# Refining a nanobody against an antibiotic biosynthesis monooxygenase

The target is an antibiotic biosynthesis monooxygenase from Thermodesulfobacteriota, or possibly one domain of it: MWIEAITVRTARLGQCVQLLEDMAAFREQGAIAGPLWFACYRNLEVENEICVHLAWKAEFQVMARTDCGLLIARRFARHGLVHHTLWKQTAYTCFK

The starting binder is a nanobody (VHH): EVQLVESGGGLVQAGGSLRLSCVASGIDSDLDFVAWYRQPPGNERDWVATIIFDSTKYADSVKGRFTVSRDNAKNTLYLQMNSLEPEDTATYYCWDFLESIWGQGTLVTVSS

Folding the sequences together gives this model.
């Protein structure tokens, strides 16, 4: 599994809710290939910074910025500085 | 301020061809995140085709028959529809993912 992360400063949390709704609709219609899951995070140390994680299967596309990630980055670029990164999962464990 | 206007719809016989246009106004950039949808009479909108930058995707029901393209100089999105079938009868809409706006639609009727 790999993670596509999009971070933006000066974004508002309400933009994540609308983004979740839009991505769910686009994924269901097949218009844009969607991730395994989508998560939105608010930076607890920087008041106006948001990060979105898109999770992809290891075999889904060569690890490059996806159509979904590029759309999200472009929507966020209207609001602030965007940082778009790719992360490969190397280990995972779940604690009780 | 941003508007999408579809045109080119009409009545066509099965097996025929039609080219739809979608003109964007109030946009000062390329149409980089756009799609065609259609709404058959009495049904919900179905996705038809998408352009994301230079990449295109098609719904299985239109693959091989429809071609999406654009002309940056005219801010226009096109849908070339070949080998039309009665099931293709619908109001066709263009959609901009970035602006989250729809056009007004253009009706295509395919007769047997």
């Amino acid at each position: 599994m790999w993670i596509e992360a999009i971070t933006v400063r000066t974004a508002r949390l309400g933009q994540c809710v609308q983004l979740l709704e839009d991505m769910a609709a686009f994924r269901e219609q097949g218009a844009i290939a969607g991730p395994l899951w989508f998560a939105c995070y608010r930076n607890l140390e920087v008041e106006n910074e948001i990060c979105v994680h898109l999770a992809w299967k290891a075999e889904f596309q060569v690890m490059a910025r996806t159509d979904c990630g590029l759309l999200i980055a472009r929507r966020f670029a209207r609001h602030g500085l965007v940082h778009h990164t790719l992360w490969k999962q190397t280990a995972y464990t779940c604690f009780k | 301020e941003v508007q999408l206007v579809e045109s080119g719809g009409g009545l066509v016989q099965a097996g025929g061809s039609l080219r739809l246009s979608c003109v964007a106004s109030g946009i000062d950039s390329d149409l980089d995140f756009v799609a065609w949808y259609r709404q058959p009479p009495g049904n919900e909108r179905d996705w038809v085709a998408t352009i994301i930058f230079d990449s295109t995707k098609y719904a299985d029901s239109v693959k091989g028959r429809f071609t999406v393209s654009r002309d940056n100089a005219k801010n226009t999105l096109y849908l070339q529809m070949n080998s039309l079938e009665p099931e293709d009868t619908a109001t066709y809409y263009c959609w901009d993912f970035l602006e989250s706006i729809w056009g007004q639609g253009t009706l295509v009727t395919v007769s047997s």

Numbering runs sequentially along each chain and follows no antibody scheme. The site spans two helical stretches of the target and a short loop at G30, A31 and I32. It combines hydrophobic side chains, such as F26 and L71, with polar Q29, acidic D67 and the basic group R74, R75 and R78.

All structures here are computed, and every effect on binding is judged from those models rather than measured. Each variant is made from the baseline, the best design so far, and its changes carry forward only if it is predicted to do better.

## F97→I

The binder's F97, in CDR3, rests against target F26, I32 and L71. With isoleucine there, the binder is predicted to bind less readily. No reliable pose emerges, so the new contacts are unknown, but a smaller, branched side chain probably fills this hydrophobic patch less well.

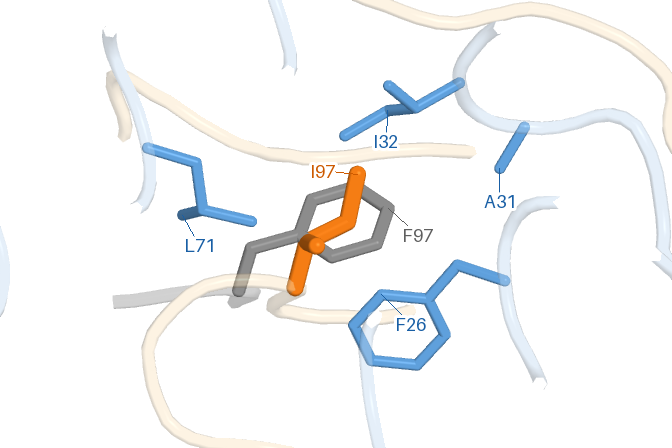
Close-up of F97→I, with the old side chain gray, the new one orange, and target F26, A31, I32 and L71 blue. The close-ups each come from a single predicted structure, whose polar contacts are dashed; the discussion ignores those that don't recur across predictions.

## F53→Y/L98→W

In CDR2, F53 touches target L70. In CDR3, L98 lies against target R74 and hydrogen-bonds through its backbone to R78. In summary, F53→Y/L98→W is a large predicted setback. The binder can no longer be placed with confidence. Tryptophan may be too bulky here, but its effect cannot be separated from that of the new hydroxyl at 53.

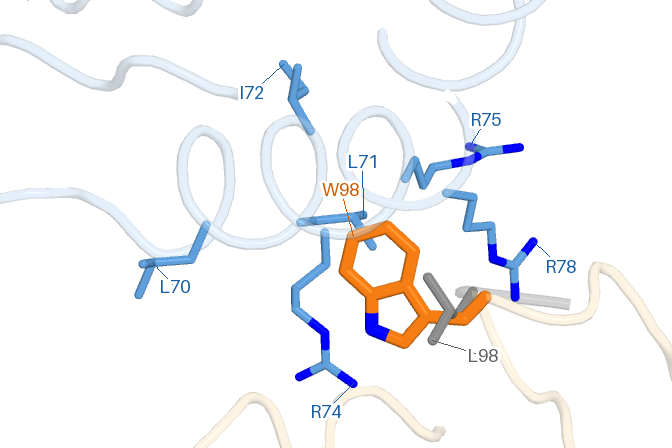
L98→W laid onto the baseline's pose, with target L70, L71, I72, R74, R75 and R78.

## F33→Q

F33, in CDR1, contacts target L70, L71 and R74. The binder bearing F33→Q is predicted to perform like the baseline. Glutamine keeps only L71, and the pose shifts: binder I52 leaves target D67 for F26 and L71, while binder T50 hydrogen-bonds to target Q29. These new contacts may offset the lost ones.

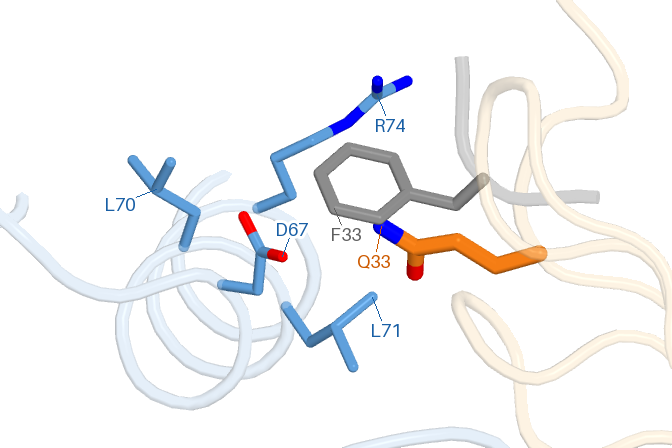
F33→Q beside target D67, L70, L71 and R74.

## S55→R

S55, in CDR2, has no consistent partner on the target. Against the baseline, the predicted binding outcome for S55→R is a gain, and the change is carried forward. Arginine forms a salt bridge with target D67, and binder I52 picks up target I32. The long, positive side chain seems to help by reaching a carboxylate that serine leaves unused.

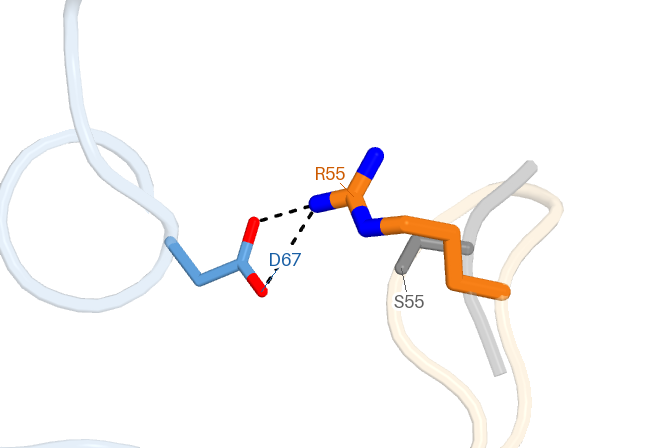
S55→R with target D67.

## K57→T

In the new baseline, K57 of CDR2 hydrogen-bonds to the backbone of target G30. Given threonine instead, the binder is expected to bind as before. T57 only grazes target A31, while binder F53 gains a contact with target R74. The lysine's bond appears to be either minor or compensated.

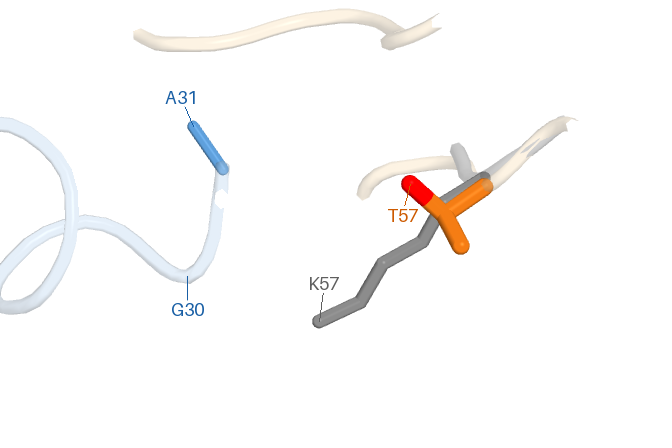
K57→T next to target G30 and A31.

## R55→P

The binder's R55 holds the salt bridge to target D67. The prediction for R55→P amounts to a setback. Proline finds no lasting contact, and the pose shifts, taking framework residue W47 off target G30 and A31. Both serine and proline fare worse than arginine, which suggests that the charge pair matters, though proline may also constrain the loop.

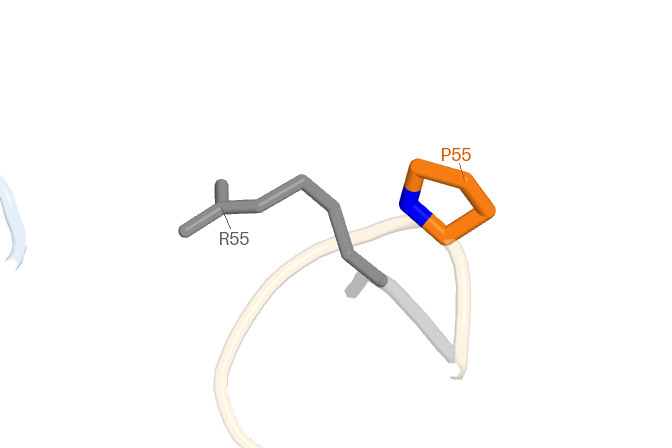
R55→P, with the earlier binder laid onto the variant's pose.

## D32→Y

D32, in CDR1, forms a salt bridge with target R74. The binder bearing D32→Y matches the baseline in predicted binding. Tyrosine lies against R74, binder D30 takes over the salt bridge, and framework residue Y37 hydrogen-bonds to target Q29. Having a second aspartate nearby may make the first dispensable.

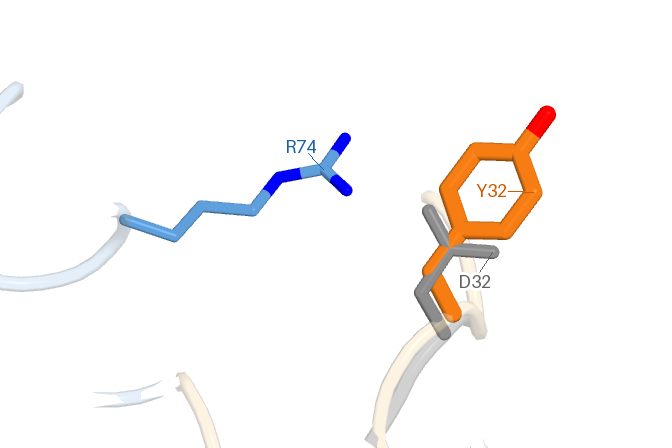
D32→Y with target R74.

## F97→V/L98→Y

Binder F97 contacts target F26, I32 and L71, while binder L98 contacts target L71 and R74. Their backbones hydrogen-bond to target R75 and R78, respectively. Relative to the baseline, the computed outcome for F97→V/L98→Y is a large loss, and no trustworthy pose remains. Valine may underfill the hydrophobic patch, as isoleucine seems to, but the bulkier residue at 98 could also contribute.

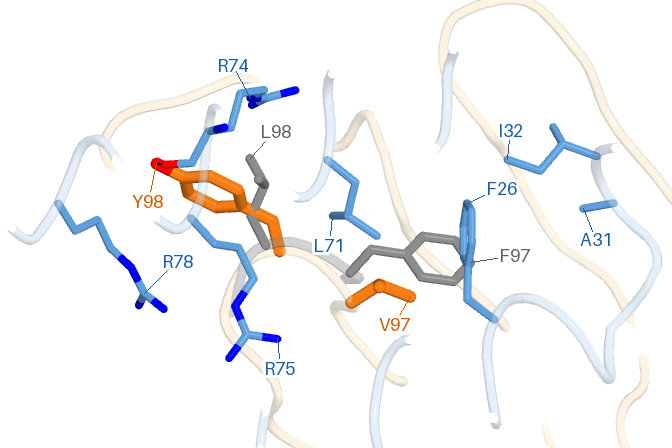
F97→V/L98→Y among target F26, A31, I32, L71, R74, R75 and R78.

## W95→N/L98→M

In CDR3, W95 leans on target F26, and L98 on target L71 and R74. With W95→N/L98→M, the binder is predicted to bind about as readily as before. Asparagine makes no steady contact, whereas flexible methionine spreads over target L71, R74, R75 and R78 and keeps the backbone bond to R78. A loss and a gain may cancel, or both changes may matter little.

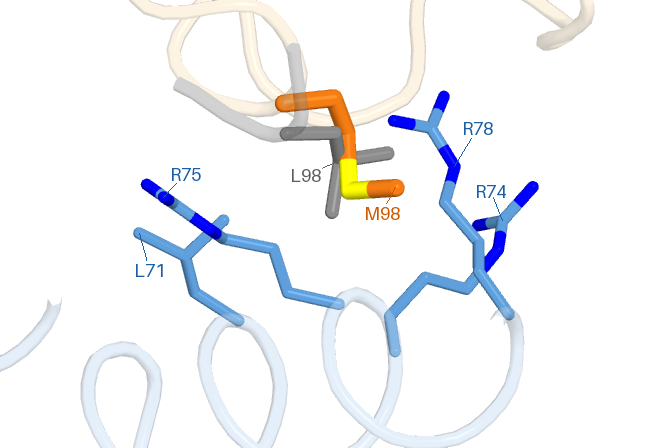
L98→M with target L71, R74, R75 and R78.

## S100→A

S100, in CDR3, hydrogen-bonds to target D22 and R75. In sum, S100→A is modelled as a neutral change. Alanine loses both bonds and merely brushes R75, while binder L98 trades target L71 for R78. Such hydrogen bonds may bring little net benefit, since water can satisfy the same groups.

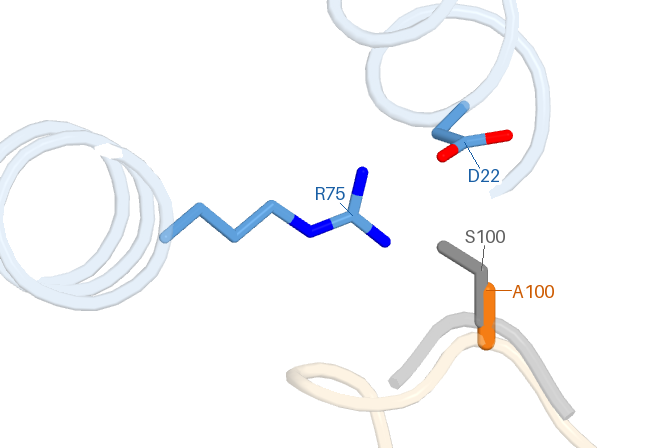
S100→A beside target D22 and R75.

## D32→N

The baseline still has D32 paired with target R74, and asparagine offers a similar shape without the charge. The binder bearing D32→N is predicted to perform on a par with the baseline. N32 hardly reaches R74, but binder D30 again supplies the salt bridge, which probably cushions the change.

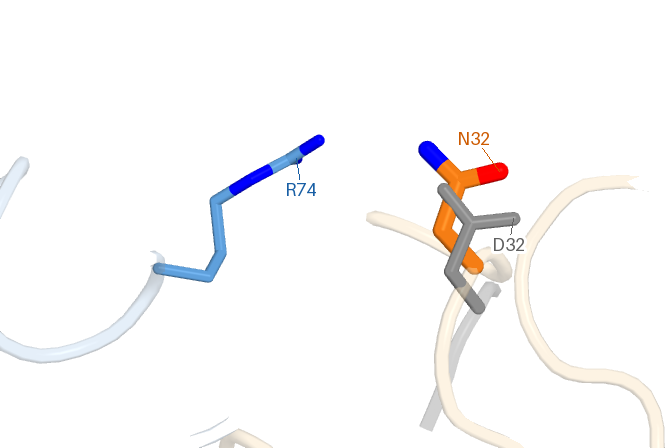
D32→N with target R74.

## D32→F

Phenylalanine now replaces the same aspartate, the salt-bridge partner of target R74. Compared with the baseline, the predicted outcome for D32→F is a gain, so F32 joins R55 in the design.

The ring settles against R74 and the pose shifts. Binder F33 leaves target L70 and gains A25 and F26, binder Y37 hydrogen-bonds to target Q29, and binder W47 releases target G30 and A31. Tyrosine also lies against R74 without a predicted benefit, so that contact alone does not explain the result. The gain may come from the way the whole binder reseats.

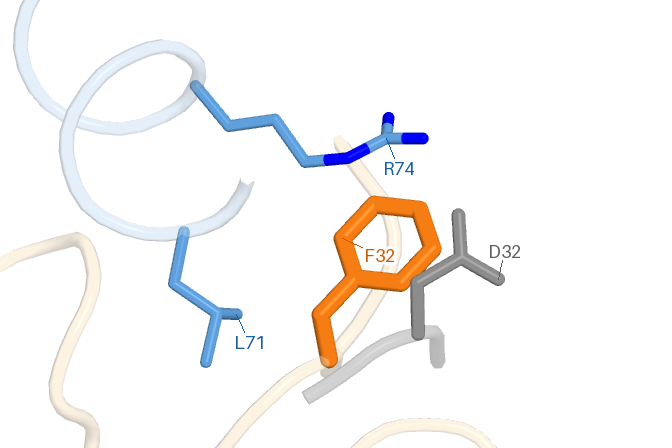
D32→F with target L71 and R74.

## S100→D

In the shifted pose, binder S100 hydrogen-bonds to target Q18 and D22. Carrying aspartate there, the binder is expected to bind far less readily. It has no dependable pose to inspect. Because alanine is tolerated on the previous baseline, repulsion from target D22 is a likelier cause than the missing hydroxyl.

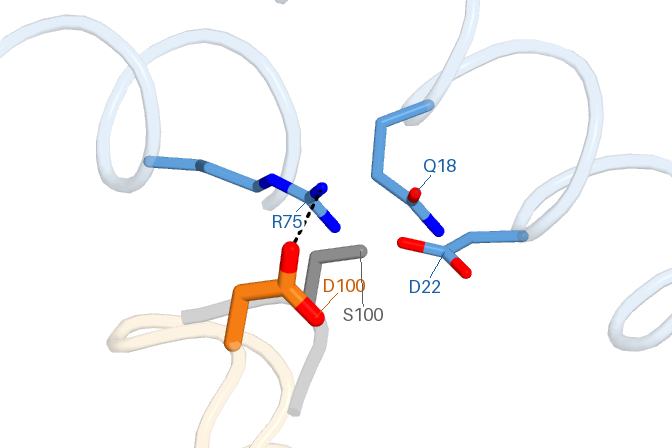
S100→D near target Q18, D22 and R75.

## L98→I

Binder L98 now lies across target L71, R74, R75 and R78. The computed verdict on L98→I is a neutral change. Isoleucine retains only L71 and R74. Together with the methionine variant, this suggests that a medium-sized hydrophobic side chain covering those two is enough.

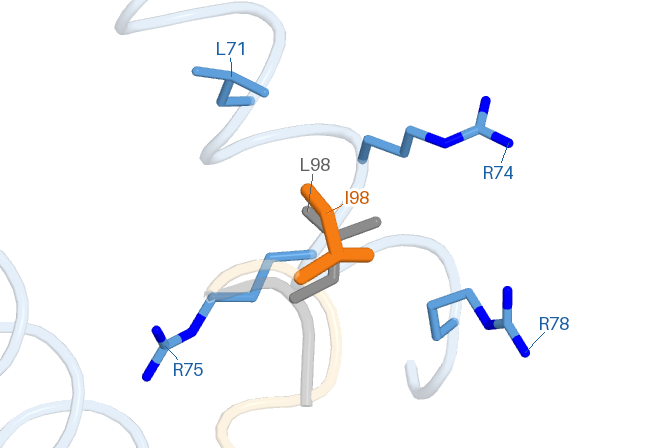
L98→I with target L71, R74, R75 and R78.

## F97→W

Binder F97 now nestles among target L19, D22, F26, L71, I72 and R75, with a backbone hydrogen bond to R75. The binder bearing F97→W is predicted to fall far short of the baseline.

Tryptophan keeps all these partners and adds a hydrogen bond to the backbone of target L71, so its own contacts do not explain the loss. Elsewhere some contacts form, but binder F33, T50 and I52 lose packing against target A25, Q29 and A31, respectively. Perhaps the larger ring fits only at its neighbours' expense.

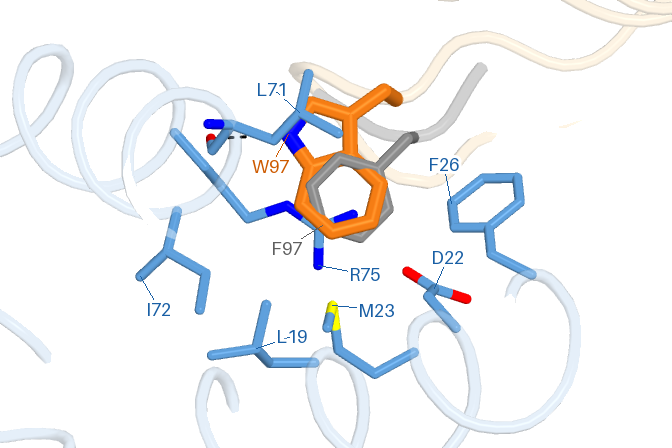
F97→W among target L19, D22, M23, F26, L71, I72 and R75.

## S29→N/F33→Y

In CDR1, S29 just skims target R78, and F33 contacts target A25, F26 and L71. Set against the baseline, the predicted outcome for S29→N/F33→Y is a gain, and both changes are kept.

N29 remains at the fringe of R78. Y33 keeps F26 and L71, and both packs against and hydrogen-bonds to target Q29. Binder Y37 and W47 also engage target E28, and binder K57 bonds to the backbone of target G30. Tyrosine plausibly suits this boundary between hydrophobic and polar surface, but neither change is tested alone, so the credit belongs to the pair.

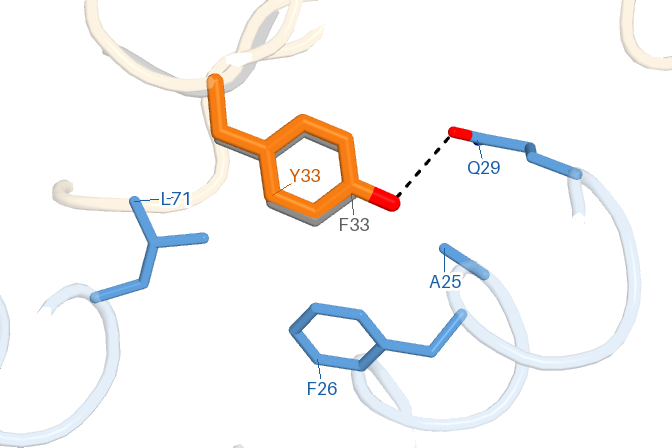
F33→Y with target A25, F26, Q29 and L71.

## T50→S

T50, in CDR2, rests against target Q29 and hydrogen-bonds to it. Overall, T50→S is predicted to be neutral. Serine keeps the bond but loses the packing, and binder K57 loses its bonds to the target backbone at Q29 and G30. Threonine's methyl group appears to add little.

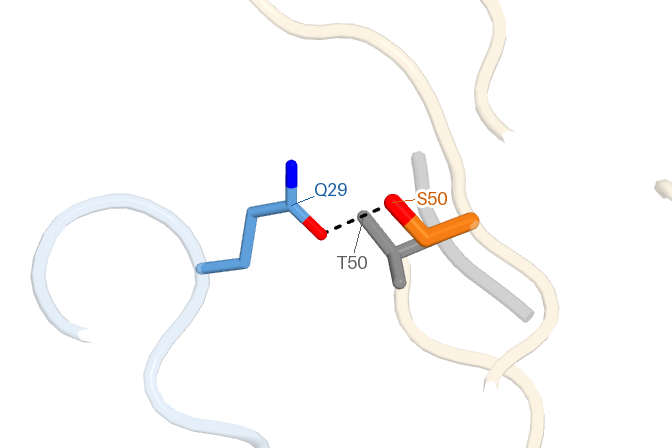
T50→S with target Q29.

## The resulting design

The best design carries S29→N/D32→F/F33→Y/S55→R. It is predicted to bind far better than the starting nanobody, although confidence in its modelled interface is only moderate.

Its sequence is: EVQLVESGGGLVQAGGSLRLSCVASGIDNDLFYVAWYRQPPGNERDWVATIIFDRTKYADSVKGRFTVSRDNAKNTLYLQMNSLEPEDTATYYCWDFLESIWGQGTLVTVSS

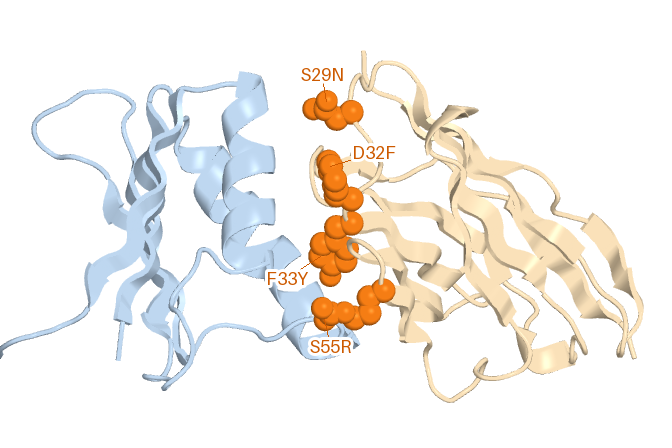
The whole final complex, with the target pale blue, the binder pale orange, and side chains that differ from the start as orange spheres.

## What this target wants from a binder

The predictions favor phenylalanine at binder position 97, seated among target L19, F26, L71 and I72. Both smaller and larger replacements fare worse. Beside it, position 98 suits a medium-sized hydrophobic side chain lying on target L71 and R74.

Around that core, the models favor arginine at binder position 55 to pair with target D67, and phenylalanine at 32 against target R74. They also favor tyrosine at 33, tested only together with asparagine at 29, where it joins binder Y37 and T50 in hydrogen-bonding to target Q29. Binder positions 50, 57 and 100 tolerate the smaller, uncharged residues tried there.

The predictions argue against proline at 55 and against aspartate at 100, close to target D22. Large aromatics at 98 also deserve caution, although they appear only alongside other changes. Extra contacts alone are a poor guide: tryptophan at 97 adds a hydrogen bond and is still predicted to bind far worse.